# Editing an antibody Fv against ribosomal silencing factor RsfS

The site on RsfS poses a mixed chemical problem. Aromatic and aliphatic side chains lie across its strands, helices and loops, interspersed with acids and arginines. A binder has to cover the greasy surface without leaving buried charges unpaired.

Target sequence: MCILSHYSTIRSGAILSGADRNQPDTPLWLVAVRAAESKKATEIKVLDLTGVTSFTDCFVVCTGANARQIQAITEEIGLKLKEHGEFPISMEGYNQAEWVLVDYGDFLVHIFSPRSRAYYDLERLWRNARNVEIPAA

Starting Fv: VH: QVQLVQSGGGLVKPGGSLRLSCAASGFTSRFSIYSWIRQAPGKGLEWVSDILIELDTKEYADFVKGRLTISRDNVKNSMYLHMNSLRVEDTAVYYCARREPPRDVWGQGTLVTVSA VL: EIVMTQSPGTLSLSPGETATLSCRASQMVSEDSIAWYQQRRGQAPRLLIYGASARFTDTPDRFRGSGSGTDFILTISRLEPEDFAVYYCQYKSKDEVTFGQGTKLEIK

All structures and outcomes here are computed predictions, not measurements. Binder residues carry HC or LC for heavy or light chain and are numbered sequentially along each chain; unprefixed residues belong to the target.

## Round 1: HC R30K/L55Q and LC S93T/K94D

This variant should bind far less tightly than the starting design, which remains the current lead. Originally, HC R30 in CDR-H1 forms a salt bridge with D103, HC L55 in CDR-H2 rests against L49, T53 and F59, and both CDR-L3 residues only graze the target. The variant cannot be placed reliably, so lost hydrophobic packing is only one possible cause.

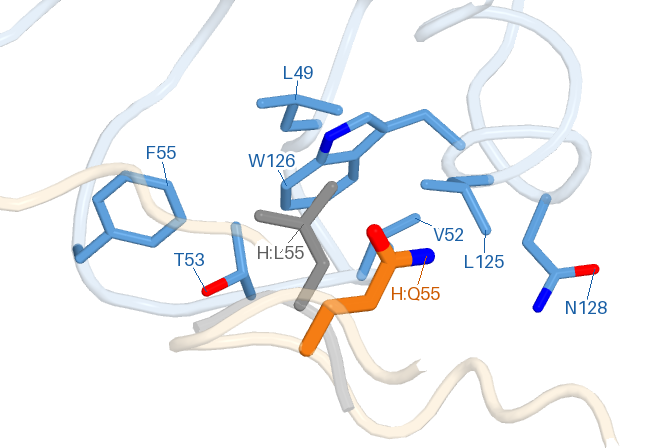
HC L55Q near target L49, T53 and F55, with the old side chain gray, the new one orange and target residues blue. Each close-up shows one of several predicted models, with close polar atoms joined by dashes; only those that persist from model to model count as bonds in the text.

## Round 2: HC F31V/P101I/D104E and LC K94N

These substitutions enhance predicted affinity and are carried forward. In CDR-H1, the smaller HC V31 keeps F55, W99, L101 and H110 but gives up F59, L108 and L122. In CDR-H3, HC I101 retains E92 and W99, while HC E104 gains a hydrogen bond to Y119, plausibly through its longer reach.

LC N94 adds a backbone hydrogen bond to R127. HC S29 and the HC R30 backbone now bond to E92, although HC R30 loses its bonds to F55 and G105. No single edit can take the credit.

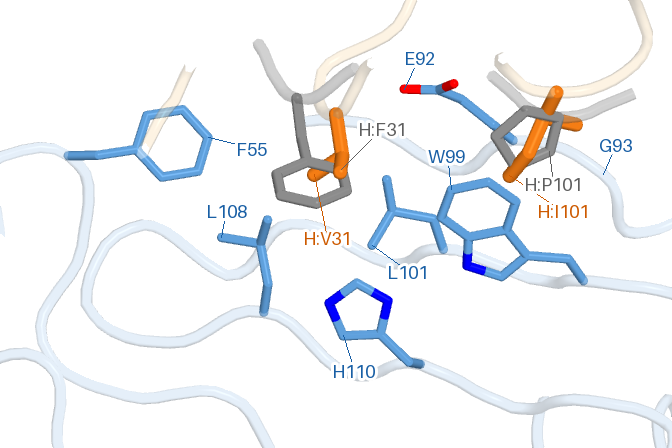
HC F31V/P101I with target F55, E92, W99, L101 and H110.

## Round 3: HC R99W/E104G and LC A54Q/T57Y

With these edits, the complex is expected to form far less readily, so the current lead stays. HC R99 lies against Y119 and Y120, whereas tryptophan only brushes Y120, and HC G104 cannot keep the hydrogen bond to Y119. In CDR-L2, LC A54Q trades R115 for E98, and LC position 57 stays peripheral. CDR-H3 probably suffers from loosening its hold on the tyrosines.

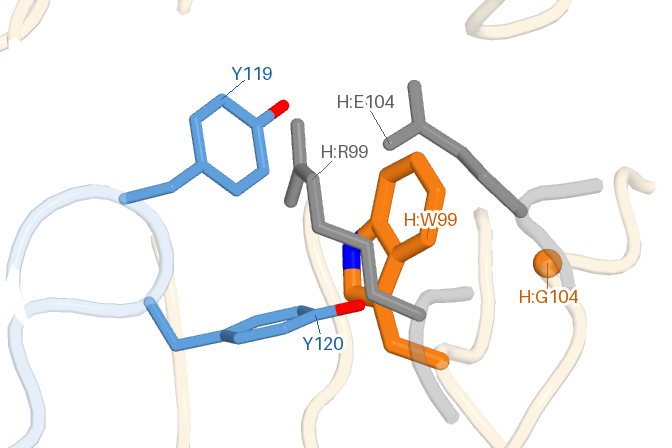
HC R99W/E104G with target Y119 and Y120.

## Round 4: HC R30K/D50Y/I51V and LC K92R

Predicted affinity for this set is severely compromised, and it is dropped. In the current lead, HC R30 pairs with D103, HC D50 in CDR-H2 pairs with R124, and LC K92 in CDR-L3 bonds to the Y119 backbone. HC I51 hardly reaches L125. Disturbing both salt bridges could be costly, but there is no dependable model of the variant to check.

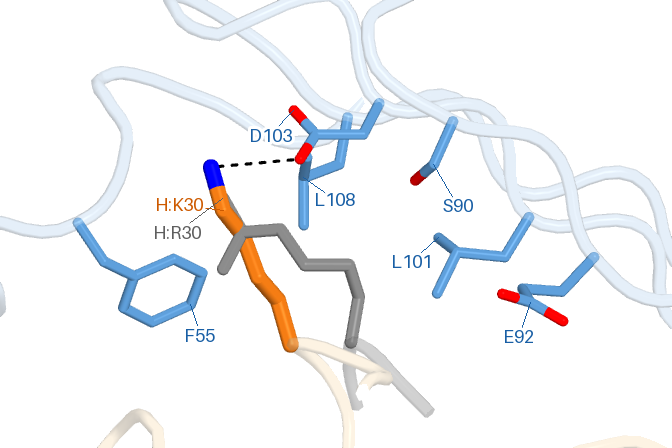
HC R30K with target F55, E92 and D103.

## Round 5: HC R30H and LC F56V/K92F/N94K

This variant should bind far less tightly than the current lead. HC H30 offers D103 a hydrogen bond in place of a salt bridge. LC F92 touches A118 and Y119, but its ring cannot replace lysine's hydrogen bond, and LC K94 loses the bond to R127. LC F56V in CDR-L2 removes only a marginal contact. The weakened polar pairings are the likely cost.

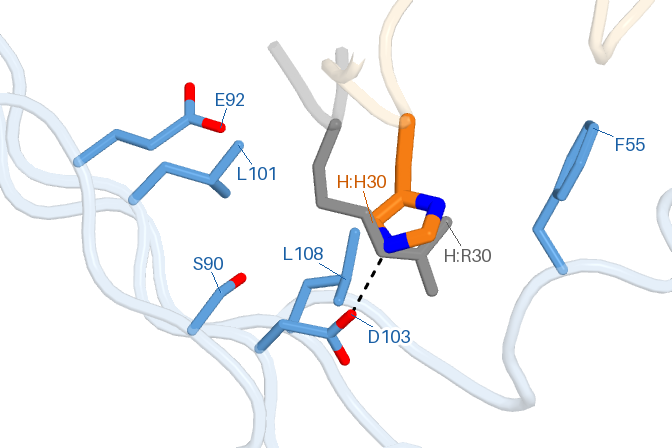
HC R30H with target F55, D103 and L108.

## Round 6: HC S29R/V31Y

These CDR-H1 substitutions sharply reduce predicted affinity. HC R29 turns a hydrogen bond with E92 into a salt bridge and reaches W99. However, HC Y31 contacts L101 and L108 while losing F55, W99 and H110, and HC I101 shifts off E92 and W99. The added bulk seems to displace neighboring packing, which a new salt bridge need not repay.

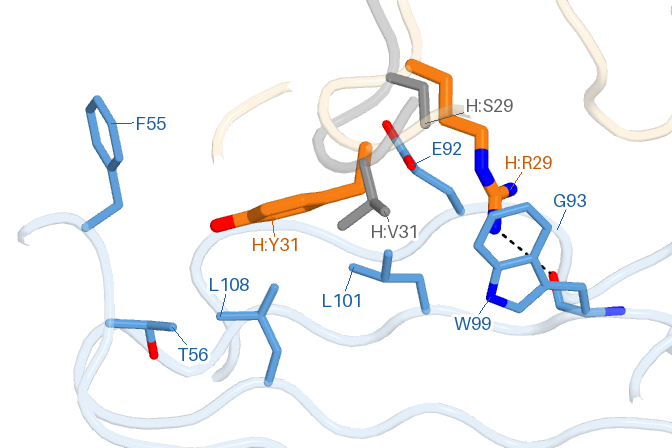
HC S29R/V31Y with target F55, E92, W99 and L101.

## Round 7: HC S29T and LC A35V

If the binder takes these edits, its complex is expected to form less readily. Threonine keeps a hydroxyl, yet HC T29 loses the hydrogen bond to E92. LC V35 in CDR-L1 still meets Y119, but LC Y50 loses S116 and LC K92 loses D121. One or both positions may lack room for a branched side chain.

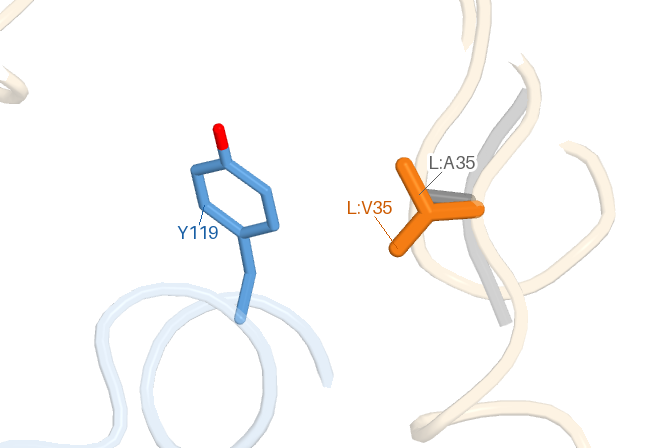
LC A35V with target Y119.

## Round 8: HC R30Q/L55R and LC D32G/Y50W

Modelled affinity for this combination is heavily compromised. Neutral HC Q30 loses the D103 salt bridge. HC R55 finds one with D57 but leaves T53, as does neighboring HC E54. LC G32 in CDR-L1 gives up packing against P114 and R115, while LC W50 in the framework gains Y120 but loses tyrosine's hydrogen bond to E98. Together, the losses apparently outweigh the gains.

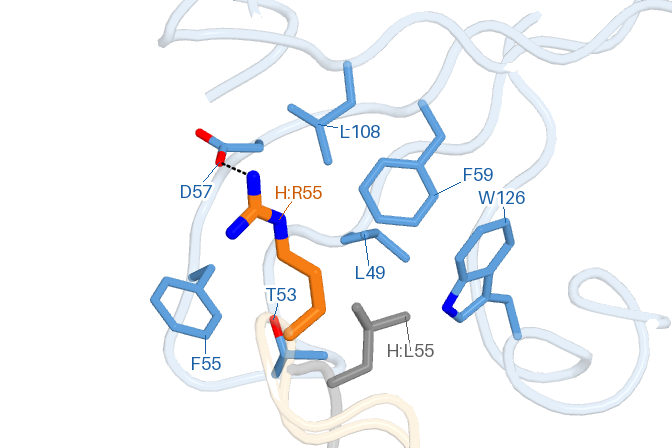
HC L55R with target L49, T53, D57 and F59.

## Round 9: HC I101P and LC S93D

This variant should bind less tightly than the current lead. The restored proline keeps E92 and W99 and regains L101, while LC position 93 stays at the fringe. Elsewhere, the HC R30 backbone bond to E92 disappears, along with light-chain packing against P114 and D121. Isoleucine may support a better overall fit, though the accompanying edit clouds that reading.

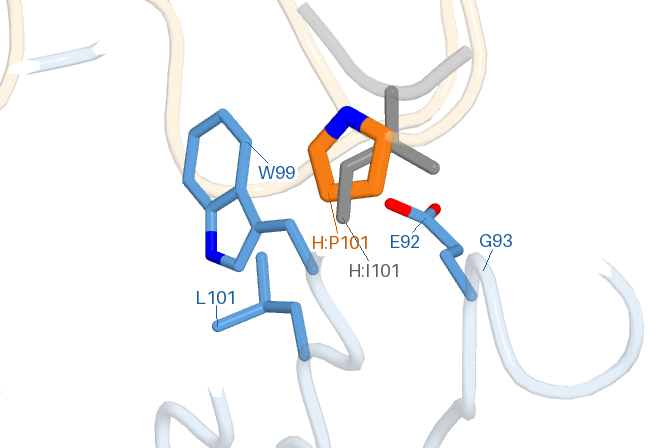
HC I101P with target E92, W99 and L101.

## Round 10: HC E54Q and LC S33G

This pair enhances predicted affinity and joins the current lead. HC Q54 in CDR-H2 keeps the backbone bond to T53 and the packing against F55, and LC position 33 in CDR-L1 still only skims A118. The contacts do not explain the gain, although removing a charge beside a hydrophobic ring could make burial cheaper.

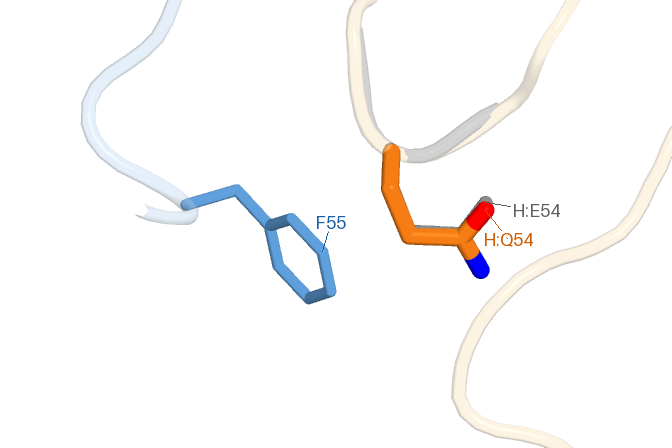
HC E54Q with target F55.

## Round 11: HC D50K/L52E/I101W and LC V97T

With these edits, the complex is predicted to form far less readily. Charge reversal at HC position 50 swaps the R124 salt bridge for one with D121. HC E52 puts an acid against L122 and L125, where leucine had met L125. HC W101 leaves E92 and spreads over Q96, E98, W99 and Y120, while LC T97 in CDR-L3 loses a faint contact with R124. Burying charge against leucines is one plausible penalty.

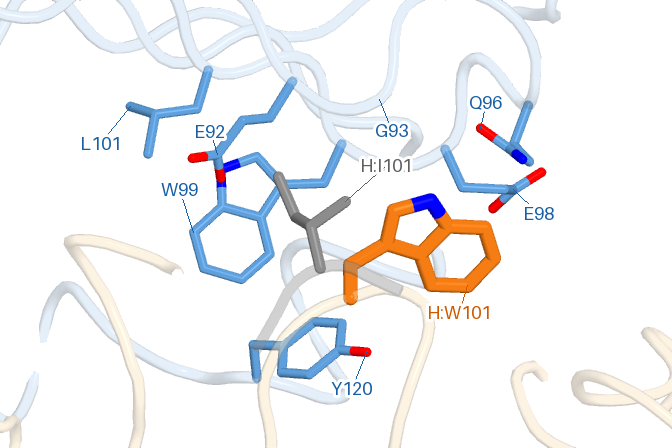
HC I101W with target E92, Q96, E98, W99 and Y120.

## Round 12: LC D32Y/S93D

Predicted affinity for LC D32Y/S93D is essentially unaltered, and the current lead stays. Tyrosine lies against P114 and R115 as aspartate did. LC D93, like serine, scarcely reaches D121 and R124, so its charge finds no firm partner.

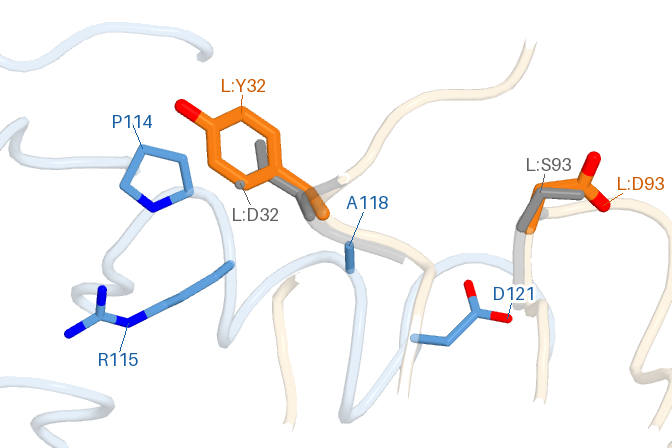
LC D32Y/S93D with target P114, R115, A118 and D121.

## Round 13: HC Y34M and LC D32Y/S93D/V97I

This variant should bind more tightly, and it becomes the current lead. LC Y32 and LC D93 behave as in the previous round, which points to the other edits or to the combination. LC I97 now packs against R124, which the shorter valine hardly reached, and LC K92 gains packing against Y119. HC position 34 in CDR-H1 makes no lasting target contact before or after, but could act indirectly.

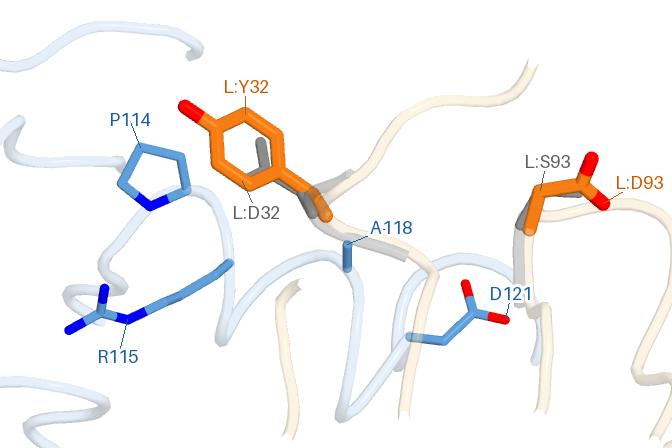
LC D32Y/S93D beside target P114, R115, A118 and D121.

## Round 14: HC S29P/R99Y and LC Y32D/G51P

These substitutions greatly reduce predicted affinity and are discarded. They remove the HC S29 hydroxyl that bonds to E92, replace HC R99 against Y119 and Y120, and revert LC Y32 beside P114 and R115. LC G51 in CDR-L2 only grazes R115. The prolines may distort their loops, but the modelled complex is too uncertain to show this.

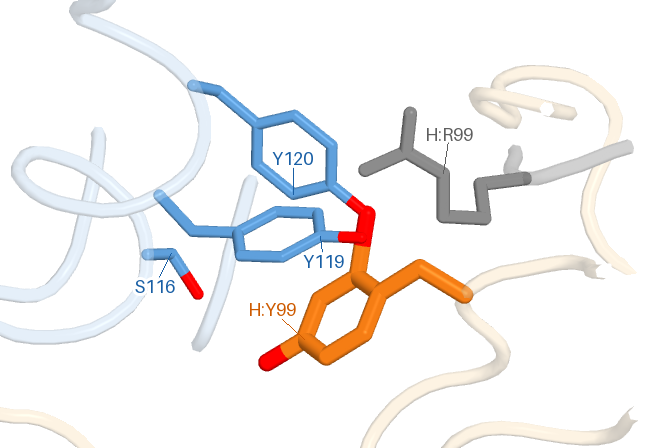
HC R99Y with target S116, Y119 and Y120.

## The resulting design

The best design comes from round 13 and is predicted to bind far more tightly than the start. It carries HC F31V/Y34M/E54Q/P101I/D104E and LC D32Y/S33G/S93D/K94N/V97I.

Final Fv: VH: QVQLVQSGGGLVKPGGSLRLSCAASGFTSRVSIMSWIRQAPGKGLEWVSDILIQLDTKEYADFVKGRLTISRDNVKNSMYLHMNSLRVEDTAVYYCARREIPREVWGQGTLVTVSA VL: EIVMTQSPGTLSLSPGETATLSCRASQMVSEYGIAWYQQRRGQAPRLLIYGASARFTDTPDRFRGSGSGTDFILTISRLEPEDFAVYYCQYKDNDEITFGQGTKLEIK

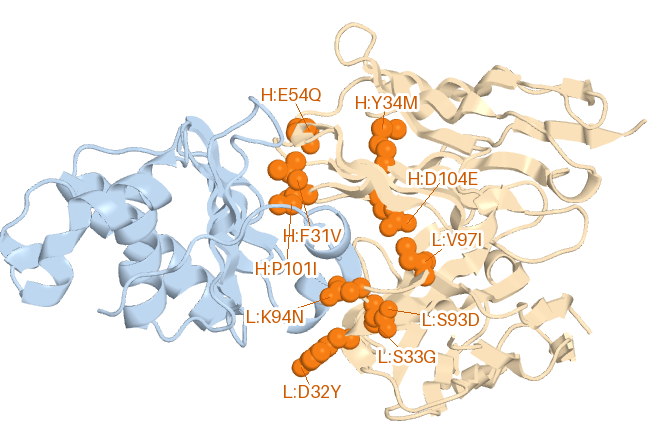
The whole final complex, with the target pale blue, the binder pale orange and side chains that differ from the start as orange spheres.

## What this target wants

Because edits came in groups, preferences at single positions are inferences. Over the hydrophobic surface, the predictions favor moderate aliphatic side chains: HC V31 and HC I101 at W99, HC L55 at L49 and F59, and HC L52 at L125.

Around it, they favor matched polar partners: HC R30 with D103, HC D50 with R124, HC E59 with R127, and the small HC S29 with E92. Target Y119 is a hub, hydrogen bonded by HC E104, LC Y37 and LC K92 and flanked by HC R99, LC A35 and LC Y50.

The predictions disfavor sets that replace HC R30 or HC R99, enlarge HC S29, or put polar side chains in place of the CDR-H2 leucines. They favor keeping those anchors and making modest changes nearby, such as a neutral amide beside F55 or a slightly longer aliphatic side chain against R124.